The target is protease synthase and sporulation negative regulatory protein PAI 1, from Alphaproteobacteria: MTLRPAQISDASSIAALSLEVWISTYLKRGVSPFFADYVLDTFTTSNTEKFIADPSEFVMVSQNDEGIDGYIRVSAGSKPPVNGCSDLQIATFYVQPRHHGKGIGSRLLDAAFGHCRATQADTVWLTTNAENASAIAFYLRKGFEHVGETHFRIGTESYLNNVYSYRLN

The starting design is a 72-residue minibinder: SAAYNYNIDAPYDNSPERRKLMAEFFLELYRRALRQGAGSADGRSRLRILKSFFDYDAEVNPELQAQMAALL

Structure prediction before any mutation:
Amino acid sequence: MTLRPAQISDASSIAALSLEVWISTYLKRGVSPFFADYVLDTFTTSNTEKFIADPSEFVMVSQNDEGIDGYIRVSAGSKPPVNGCSDLQIATFYVQPRHHGKGIGSRLLDAAFGHCRATQADTVWLTTNAENASAIAFYLRKGFEHVGETHFRIGTESYLNNVYSYRLN
Amino acid sequence: SAAYNYNIDAPYDNSPERRKLMAEFFLELYRRALRQGAGSADGRSRLRILKSFFDYDAEVNPELQAQMAALL
């Protein structure tokens, strides 16, 4: 397993991984036309190329012998939803479901912390769905603190998210 | 602007029920992507990717394999 910065040529692989991870998180009982349209419109090669190329974005991929099995995206200049957080956000943090439990998430997170420390920011924040118990346990175990709540909106739907912050120094 | 996405380290569930659900969803996405058209490079790439995800989860489901084959 190798960690490396994302390149534009990774965009289709990252988009595909994002689609699989998002579906595996939200899909519970069947296919909704709303979710099908949302994922096909959101996780595109074009959208992914844009954030890889953006100088305010830091994207690190995990690569195995077959391809990319995870990535982390840190966005600078991202206004936090609660007071006391920096403008540094872990905007996306995905590990392919079939590769969970292999330490990929921990290695990607350590790389993101190294990047964030180099910016001299005091904290980095993220949000996760309040029902995602395993992600919550992971972030608390890594030393994130629960600092508030916000909502993630898809069309007319609204999902409660917890806000977590990590002190970098 | 900030995008609030899930970070995933969710419990891995590789049960036959979960794999069937995922395969059914990828099959539906494949049908929808076909209706959007395969004329562009992005459209063709999306169809290949969706089929690859489908094949993984439908490995032991001949009925779903037959439904995908009917679309090819």
């Amino acid at each position: 397993m190798t960690l490396r910065p994302a390149q534009i040529s990774d965009a289709s692989s990252i988009a595909a991984l994002s689609l699989e991870v998002w579906i595996s998180t939200y899909l519970k009982r069947g296919v909704s036309p709303f979710f099908a349209d949302y994922v096909l419109d959101t996780f595109t090669t074009s959208n992914t190329e844009k954030f890889i190329a953006d100088p305010s974005e830091f994207v690190m991929v995990s690569q195995n012998d077959e391809g990319i099995d995870g990535y982390i995206r840190v966005s600078a200049g991202s206004k936090p939803p609660v007071n006391g957080c920096s403008d540094l956000q872990i905007a996306t943090f995905y590990v392919q479901p079939r590769h969970h439990g292999k330490g990929i998430g921990s290695r990607l997170l350590d790389a993101a912390f190294g990047h964030c420390r180099a910016t001299q920011a005091d904290t980095v924040w993220l949000t996760t769905n309040a029902e995602n118990a395993s992600a919550i346990a992971f972030y608390l175990r890594k030393g994130f603190e629960h600092v508030g709540e916000t909502h993630f909106r898809i069309g007319t739907e609204s999902y409660l998210n917890n806000v977590y912050s990590y002190r970098l120094n | 602007s900030a995008a609030y996405n899930y970070n995933i380290d969710a419990p891995y569930d590789n049960s036959p029920e979960r794999r069937k659900l995922m395969a059914e969803f990828f099959l539906e996405l494949y049908r929808r992507a076909l209706r959007q058209g395969a004329g562009s490079a992005d459209g063709r790439s999306r169809l290949r990717i969706l089929k690859s995800f489908f094949d993984y989860d439908a490995e032991v489901n001949p009925e779903l394999q037959a439904q995908m084959a009917a679309l090819l």

The binder lays its first helix against a largely nonpolar target patch that includes Ile23, Leu27, Ala36 and Leu40, and its second helix beside target Ala16, Leu19 and Glu20. Its N-terminal loop reaches toward target Phe93, Val95 and His100. Every structure and effect described here is computed, not measured. Each mutant is made from, and compared with, the baseline, meaning the best design so far, and all mutations are in the binder.

The predicted verdict on Ile8→Pro: inconsequential. In the binder's loop, isoleucine rests on target Val95 and His100, while proline meets target Phe93, Val95, Gly105 and Phe138. Binder Tyr6 also gains hydrogen bonds to target His100 and the Val95 backbone. Added contacts need not make a better design, and the baseline stays.

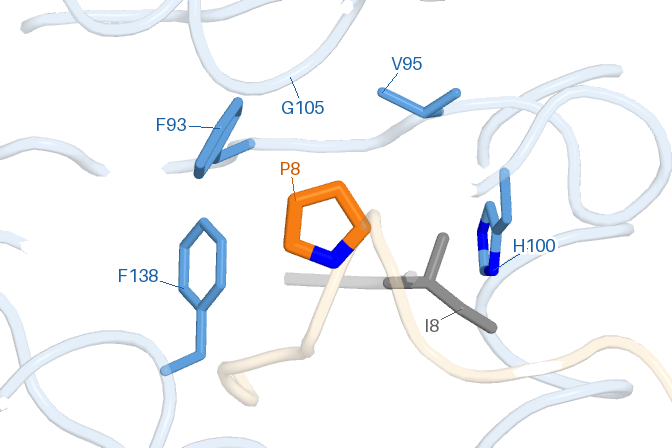
Ile8→Pro near target Phe93, Val95 and His100, with the old side chain gray, the new one orange and target residues blue. Each close-up shows one of several predicted models, with close polar atoms joined by dashes; only those that persist from model to model count as bonds in the text.

Due to Leu29→Tyr, the modelled interaction is undermined. Leucine, in the first helix, fits against target Ala36, Val39 and Leu40. The mutant cannot be placed reliably, but a larger ring with a polar tip probably suits this nonpolar spot poorly. Leucine is retained.

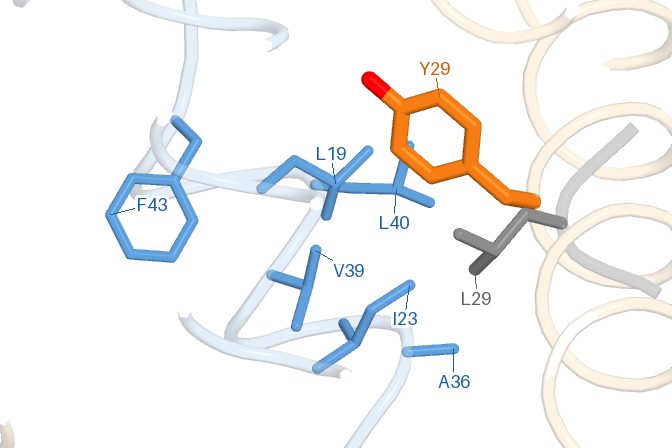
Leu29→Tyr among target Ile23, Ala36, Val39 and Leu40.

In the Phe25→Glu mutant, the interaction with the target is predicted to weaken. The first-helix phenylalanine covers target Ile23, Leu27 and Val31. Where glutamate would sit is uncertain, though burying a charge among these hydrophobic side chains is likely to be costly. The mutation is dropped.

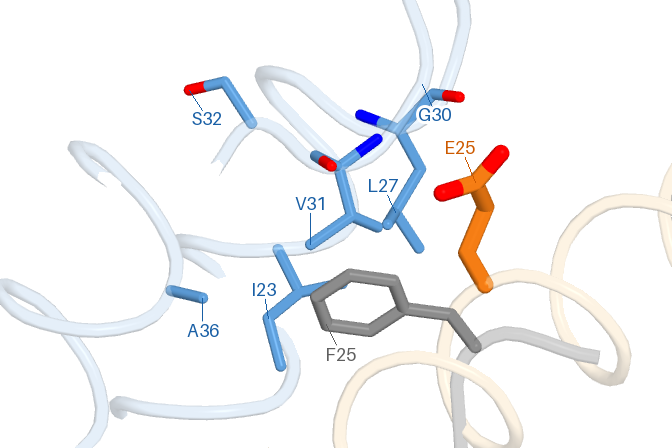
Phe25→Glu beside target Ile23, Leu27 and Val31.

Under Asn7→Ser + Asp42→Asn + Arg46→Phe, the expected affinity moves downward. In the baseline, loop residue Asn7 lies against target Phe93. On the second helix, Asp42 grazes target Thr45 and Arg46 hydrogen-bonds to the backbone of target Phe43. A phenylalanine side chain cannot make that bond, but with simultaneous changes and no dependable structure, no one mutation can be blamed. None is kept.

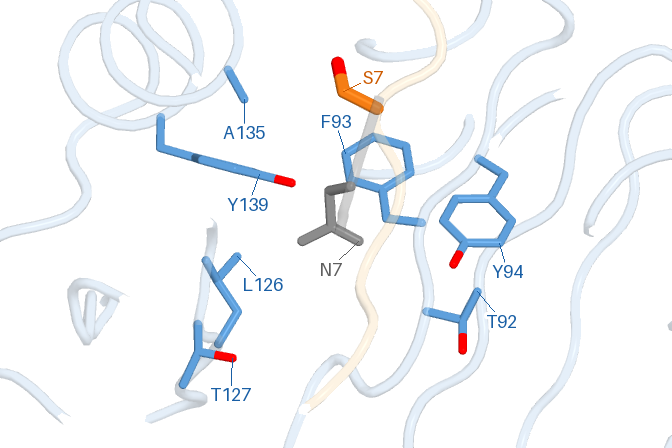
Asn7→Ser near target Phe93, Tyr94 and Thr127.

Bottom line on Ala2→Ser: predicted binding is unaffected. Alanine, near the binder's tip, has no stable partner, and serine only brushes target Thr127 and Asn161. Binder Leu29 meanwhile loses contact with target Leu40. The baseline stands.

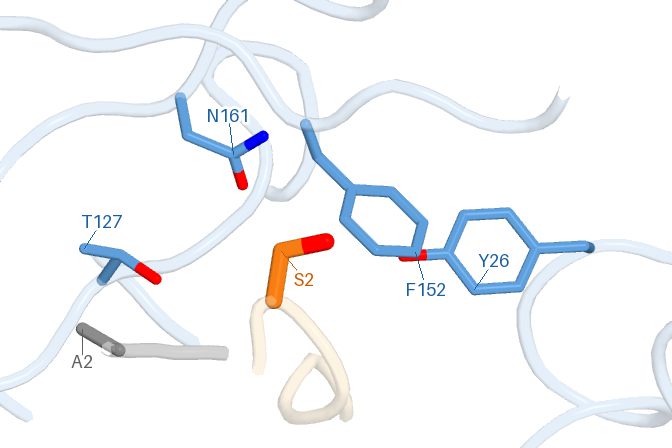
Ala2→Ser with target Thr127, Phe152 and Asn161.

The way I read the prediction, Asp9→Asn is a non-event for binding. Removing this loop residue's charge turns a glancing contact with target Phe138 into closer packing, without evident benefit. Aspartate stays.

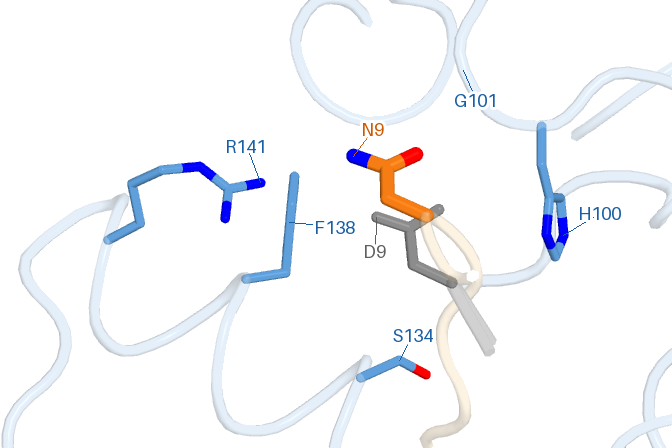
Asp9→Asn near target His100, Phe138 and Arg141.

For Met22→His, the computed verdict is no real change. Methionine, on the first helix, leans on target Ile23 and Ser24, and histidine shifts to Ser24 and Leu27. The backbones of binder Asn5 and Asn7 gain hydrogen bonds to target Asn132 and His100 respectively, while binder Ile8 leaves that histidine. These exchanges may cancel, and methionine remains.

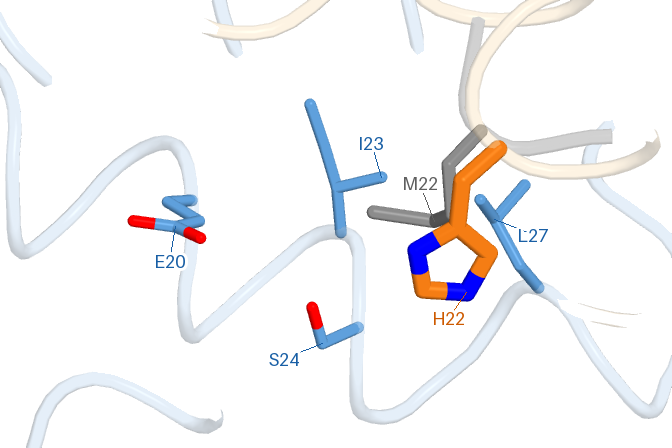
Met22→His beside target Ile23, Ser24 and Leu27.

Due to Asp57→Tyr, the predicted interaction is greatly reinforced. Aspartate on the second helix has no steady partner, whereas tyrosine both lies against target Glu20 and hydrogen-bonds to it. A long, neutral donor plausibly suits that carboxylate much better than another negative charge. Elsewhere, binder Asn7 gains a hydrogen bond to target Ser134, binder Phe25 reaches target Ala36, and binder Ile8 loses target His100. This mutant becomes the baseline.

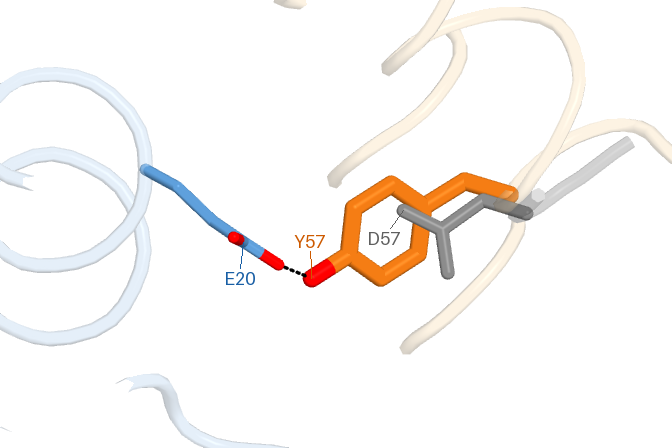
Asp57→Tyr next to target Glu20.

In the Tyr4→Met mutant, the modelled interaction is preserved. In the new baseline, this loop tyrosine only skims target strand residues Ala91 to Tyr94 and Thr127. Flexible methionine settles on the rings of target Trp22 and Tyr26, while binder Ile8 loses target Phe93. The trade appears even, so tyrosine stays.

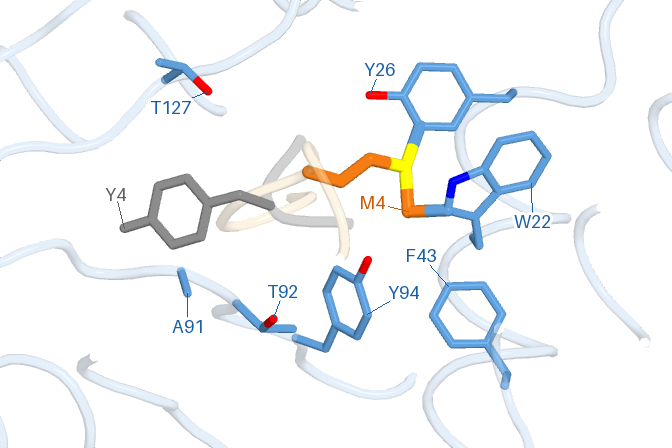
Tyr4→Met among target Trp22, Tyr26 and Tyr94.

Under Arg18→Lys, the computed affinity holds steady. The first-helix arginine donates hydrogen bonds to the backbone of target Ser24 and Leu27. Lysine keeps the Ser24 bond and packs against that residue, suggesting that another long, positive donor can serve. The baseline keeps arginine.

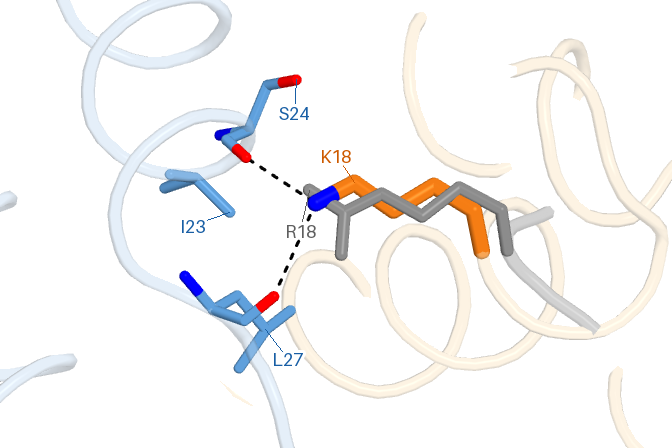
Arg18→Lys beside target Ser24 and Leu27.

Bottom line on Ile8→Tyr: binding is expected to stay about the same. Tyrosine retains isoleucine's current contacts with target Phe93, Val95, Gly105 and Phe138 and adds Tyr94 and His100. It also hydrogen-bonds to the target backbone at Phe93 and, through its own backbone, at Gly101. Binder Asn7 loses its bond to target Ser134, which may offset some of this. The mutation is not carried forward.

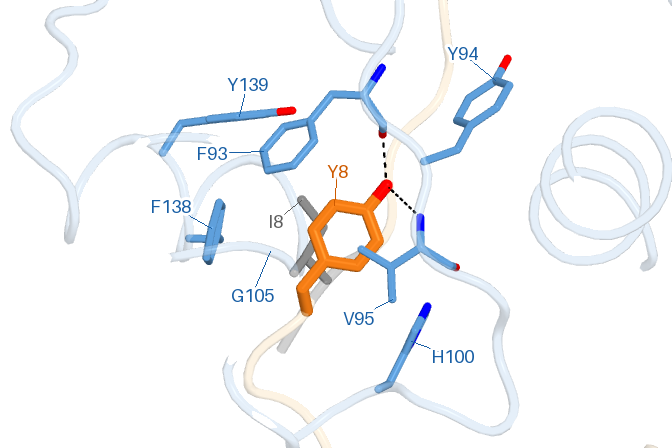
Ile8→Tyr among target Phe93, Val95, His100 and Phe138.

As I see it, Ala3→Leu + Arg18→Tyr + Met22→Ser is a large loss for predicted binding. Binder position 3 touches the target only lightly either way. Tyr18 rests on target Leu27 but lacks arginine's bonds to the target backbone, and Ser22 gives up methionine's packing on target Ile23 and Ser24. Binder Tyr4 gains target Thr25, while binder Asn7 and Phe25 lose target Ser134 and Ala36 respectively. A loosened first helix is a reasonable explanation, though no mutation is isolated. All are dropped.

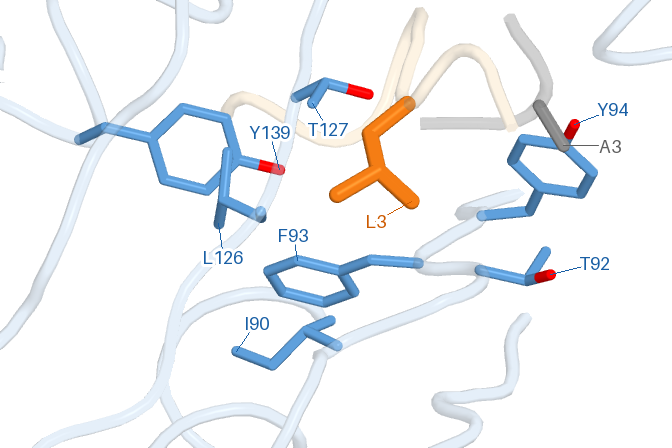
Ala3→Leu near target Thr92, Tyr94 and Thr127.

The modelled verdict on Tyr4→Gln: inconsequential. Glutamine exchanges tyrosine's faint strand contacts for packing on target Tyr26, and its backbone hydrogen-bonds to target Tyr94. Binder Ile8 adds a backbone bond to target Gly101. Position 4 seems to tolerate a polar side chain too, and the baseline is unchanged.

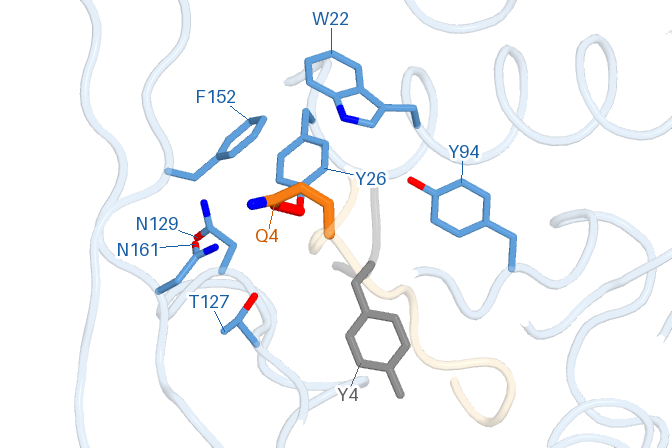
Tyr4→Gln with target Trp22, Tyr26 and Tyr94.

With Arg32→Lys, the predicted interaction is undisturbed. Both side chains reach from the first helix to form a salt bridge with target Asp37, so the charge is probably what counts. Lysine keeps target Ala36 and trades Pro33 for Leu40, while binder Ala3 replaces Ala2 against target Phe152. Arginine remains.

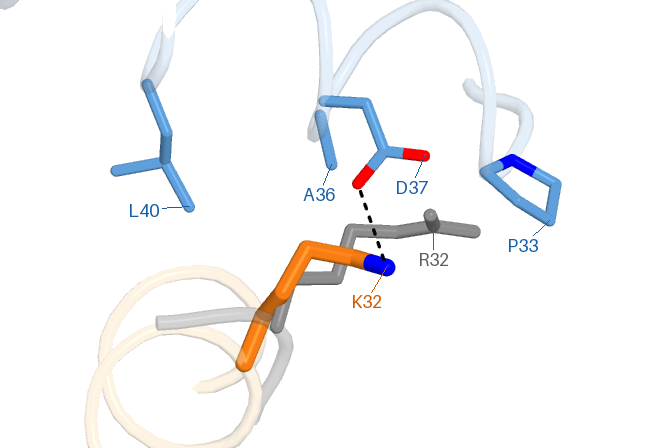
Arg32→Lys beside target Pro33, Ala36, Asp37 and Leu40.

In the Tyr4→Phe mutant, the computed interaction is maintained. The ring still only skims target Ala91 to Tyr94, and binder Ile8 again gains a backbone bond to target Gly101. The hydroxyl appears dispensable, but its removal is not adopted.

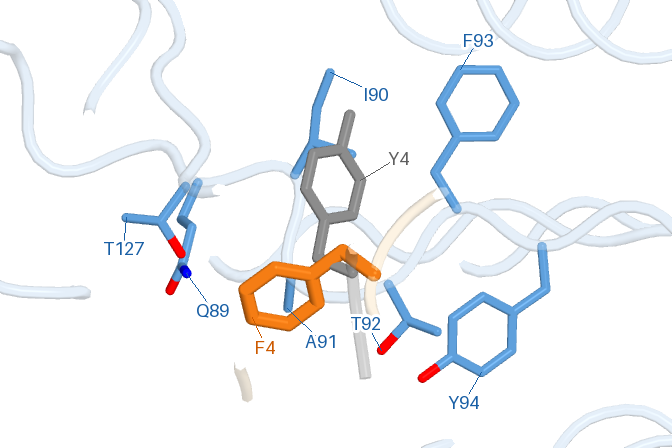
Tyr4→Phe along target Ala91, Thr92, Phe93 and Tyr94.

Under Tyr6→Asn + Ile8→Pro + Phe25→Ala, the predicted affinity moves upward. Binder Tyr6 lies against target Val21, Thr25, Tyr94 and His100. Asparagine keeps Thr25 and Tyr94, hydrogen-bonds to the threonine, and bonds through its backbone to target Tyr139. Pro8 preserves isoleucine's packing and adds a backbone bond to target His100. Ala25 keeps only target Leu27 from the ring's broad footprint.

Nearby, binder Asn7 trades its bond with target Ser134 for contact with Phe138, binder Asp9 bonds to the backbone of target Gly101, and binder Ala2 leaves target Phe152. Better hydrogen bonding in the loop may outweigh the lost packing. Proline alone makes no clear difference in the starting design, so the credit stays with the combination, which becomes the baseline.

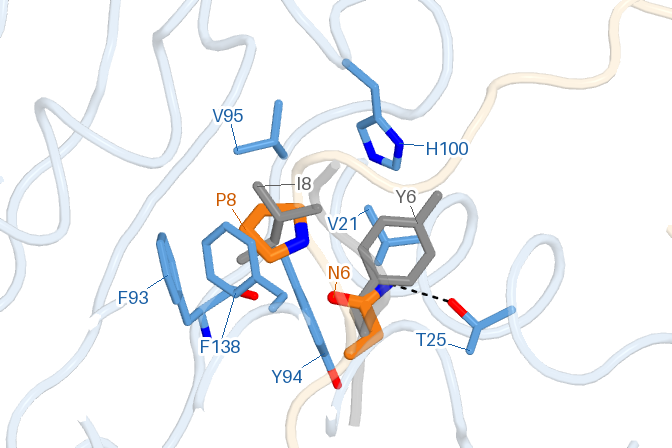
Tyr6→Asn + Ile8→Pro among target Thr25, Phe93, Tyr94 and His100.

Bottom line on Tyr12→Trp: modelled binding is unaffected. Either ring in this loop position rests on target Pro97 and Arg98. The larger one finds no new partner, and tyrosine stays.

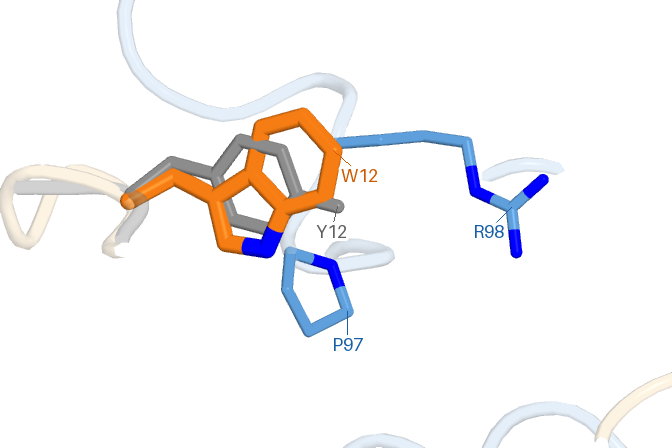
Tyr12→Trp against target Pro97 and Arg98.

The way I see it, Phe53→Leu is a gain for predicted binding. On the second helix, phenylalanine contacts target Ala16 and Glu20, and leucine only Glu20, so the local contacts do not explain the result. The smaller side chain may let the helices settle differently: binder Leu29 gains target Val39, binder Arg32 gains target Leu40, and binder Asp42 bonds to the backbone of target Ser46, although binder Glu28 loses target Val31. The mutation is kept.

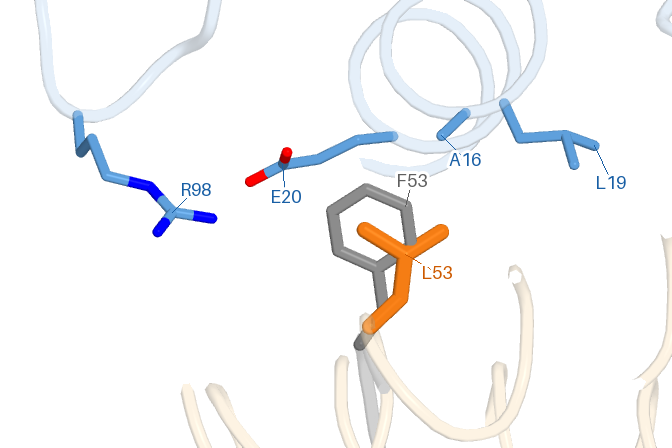
Phe53→Leu near target Ala16, Leu19 and Glu20.

The best design of the series carries Tyr6→Asn + Ile8→Pro + Phe25→Ala + Phe53→Leu + Asp57→Tyr. Its interface is modelled with confidence, and it is predicted to bind far better than the start.

Its sequence is: SAAYNNNPDAPYDNSPERRKLMAEAFLELYRRALRQGAGSADGRSRLRILKSLFDYYAEVNPELQAQMAALL

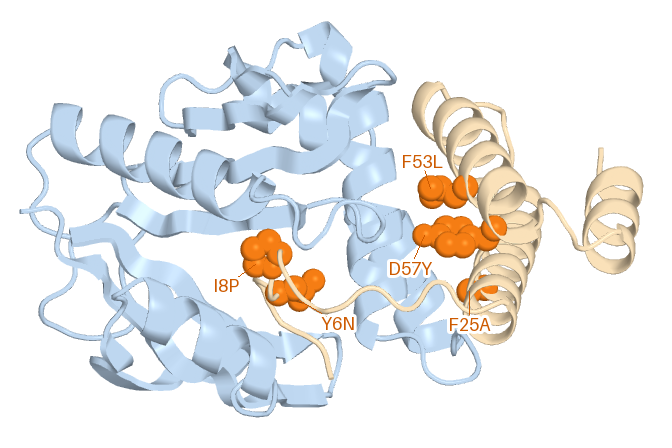
The final complex, with the target pale blue, the binder pale orange and side chains that differ from the start as orange spheres.

Against this target, the predictions most clearly favor a tyrosine at binder position 57, able to pack against and hydrogen-bond to target Glu20, with leucine preferred over phenylalanine at neighboring position 53. On the first helix they favor an aliphatic Leu29 for the nonpolar patch, and accept arginine or lysine both at 18, for the target backbone around Ser24, and at 32, for target Asp37. In the loop they favor hydrogen-bonding Asn6 and compact Pro8, as a set with helical Ala25. Either tyrosine or tryptophan serves at 12, and position 4 tolerates varied side chains.

The predictions argue against glutamate at binder position 25 and tyrosine at 29, where the target offers hydrophobic partners. They also disfavor the combinations that remove the hydrogen bonds from binder Arg18 or Arg46 to the target backbone, although those losses cannot be separated from the accompanying mutations.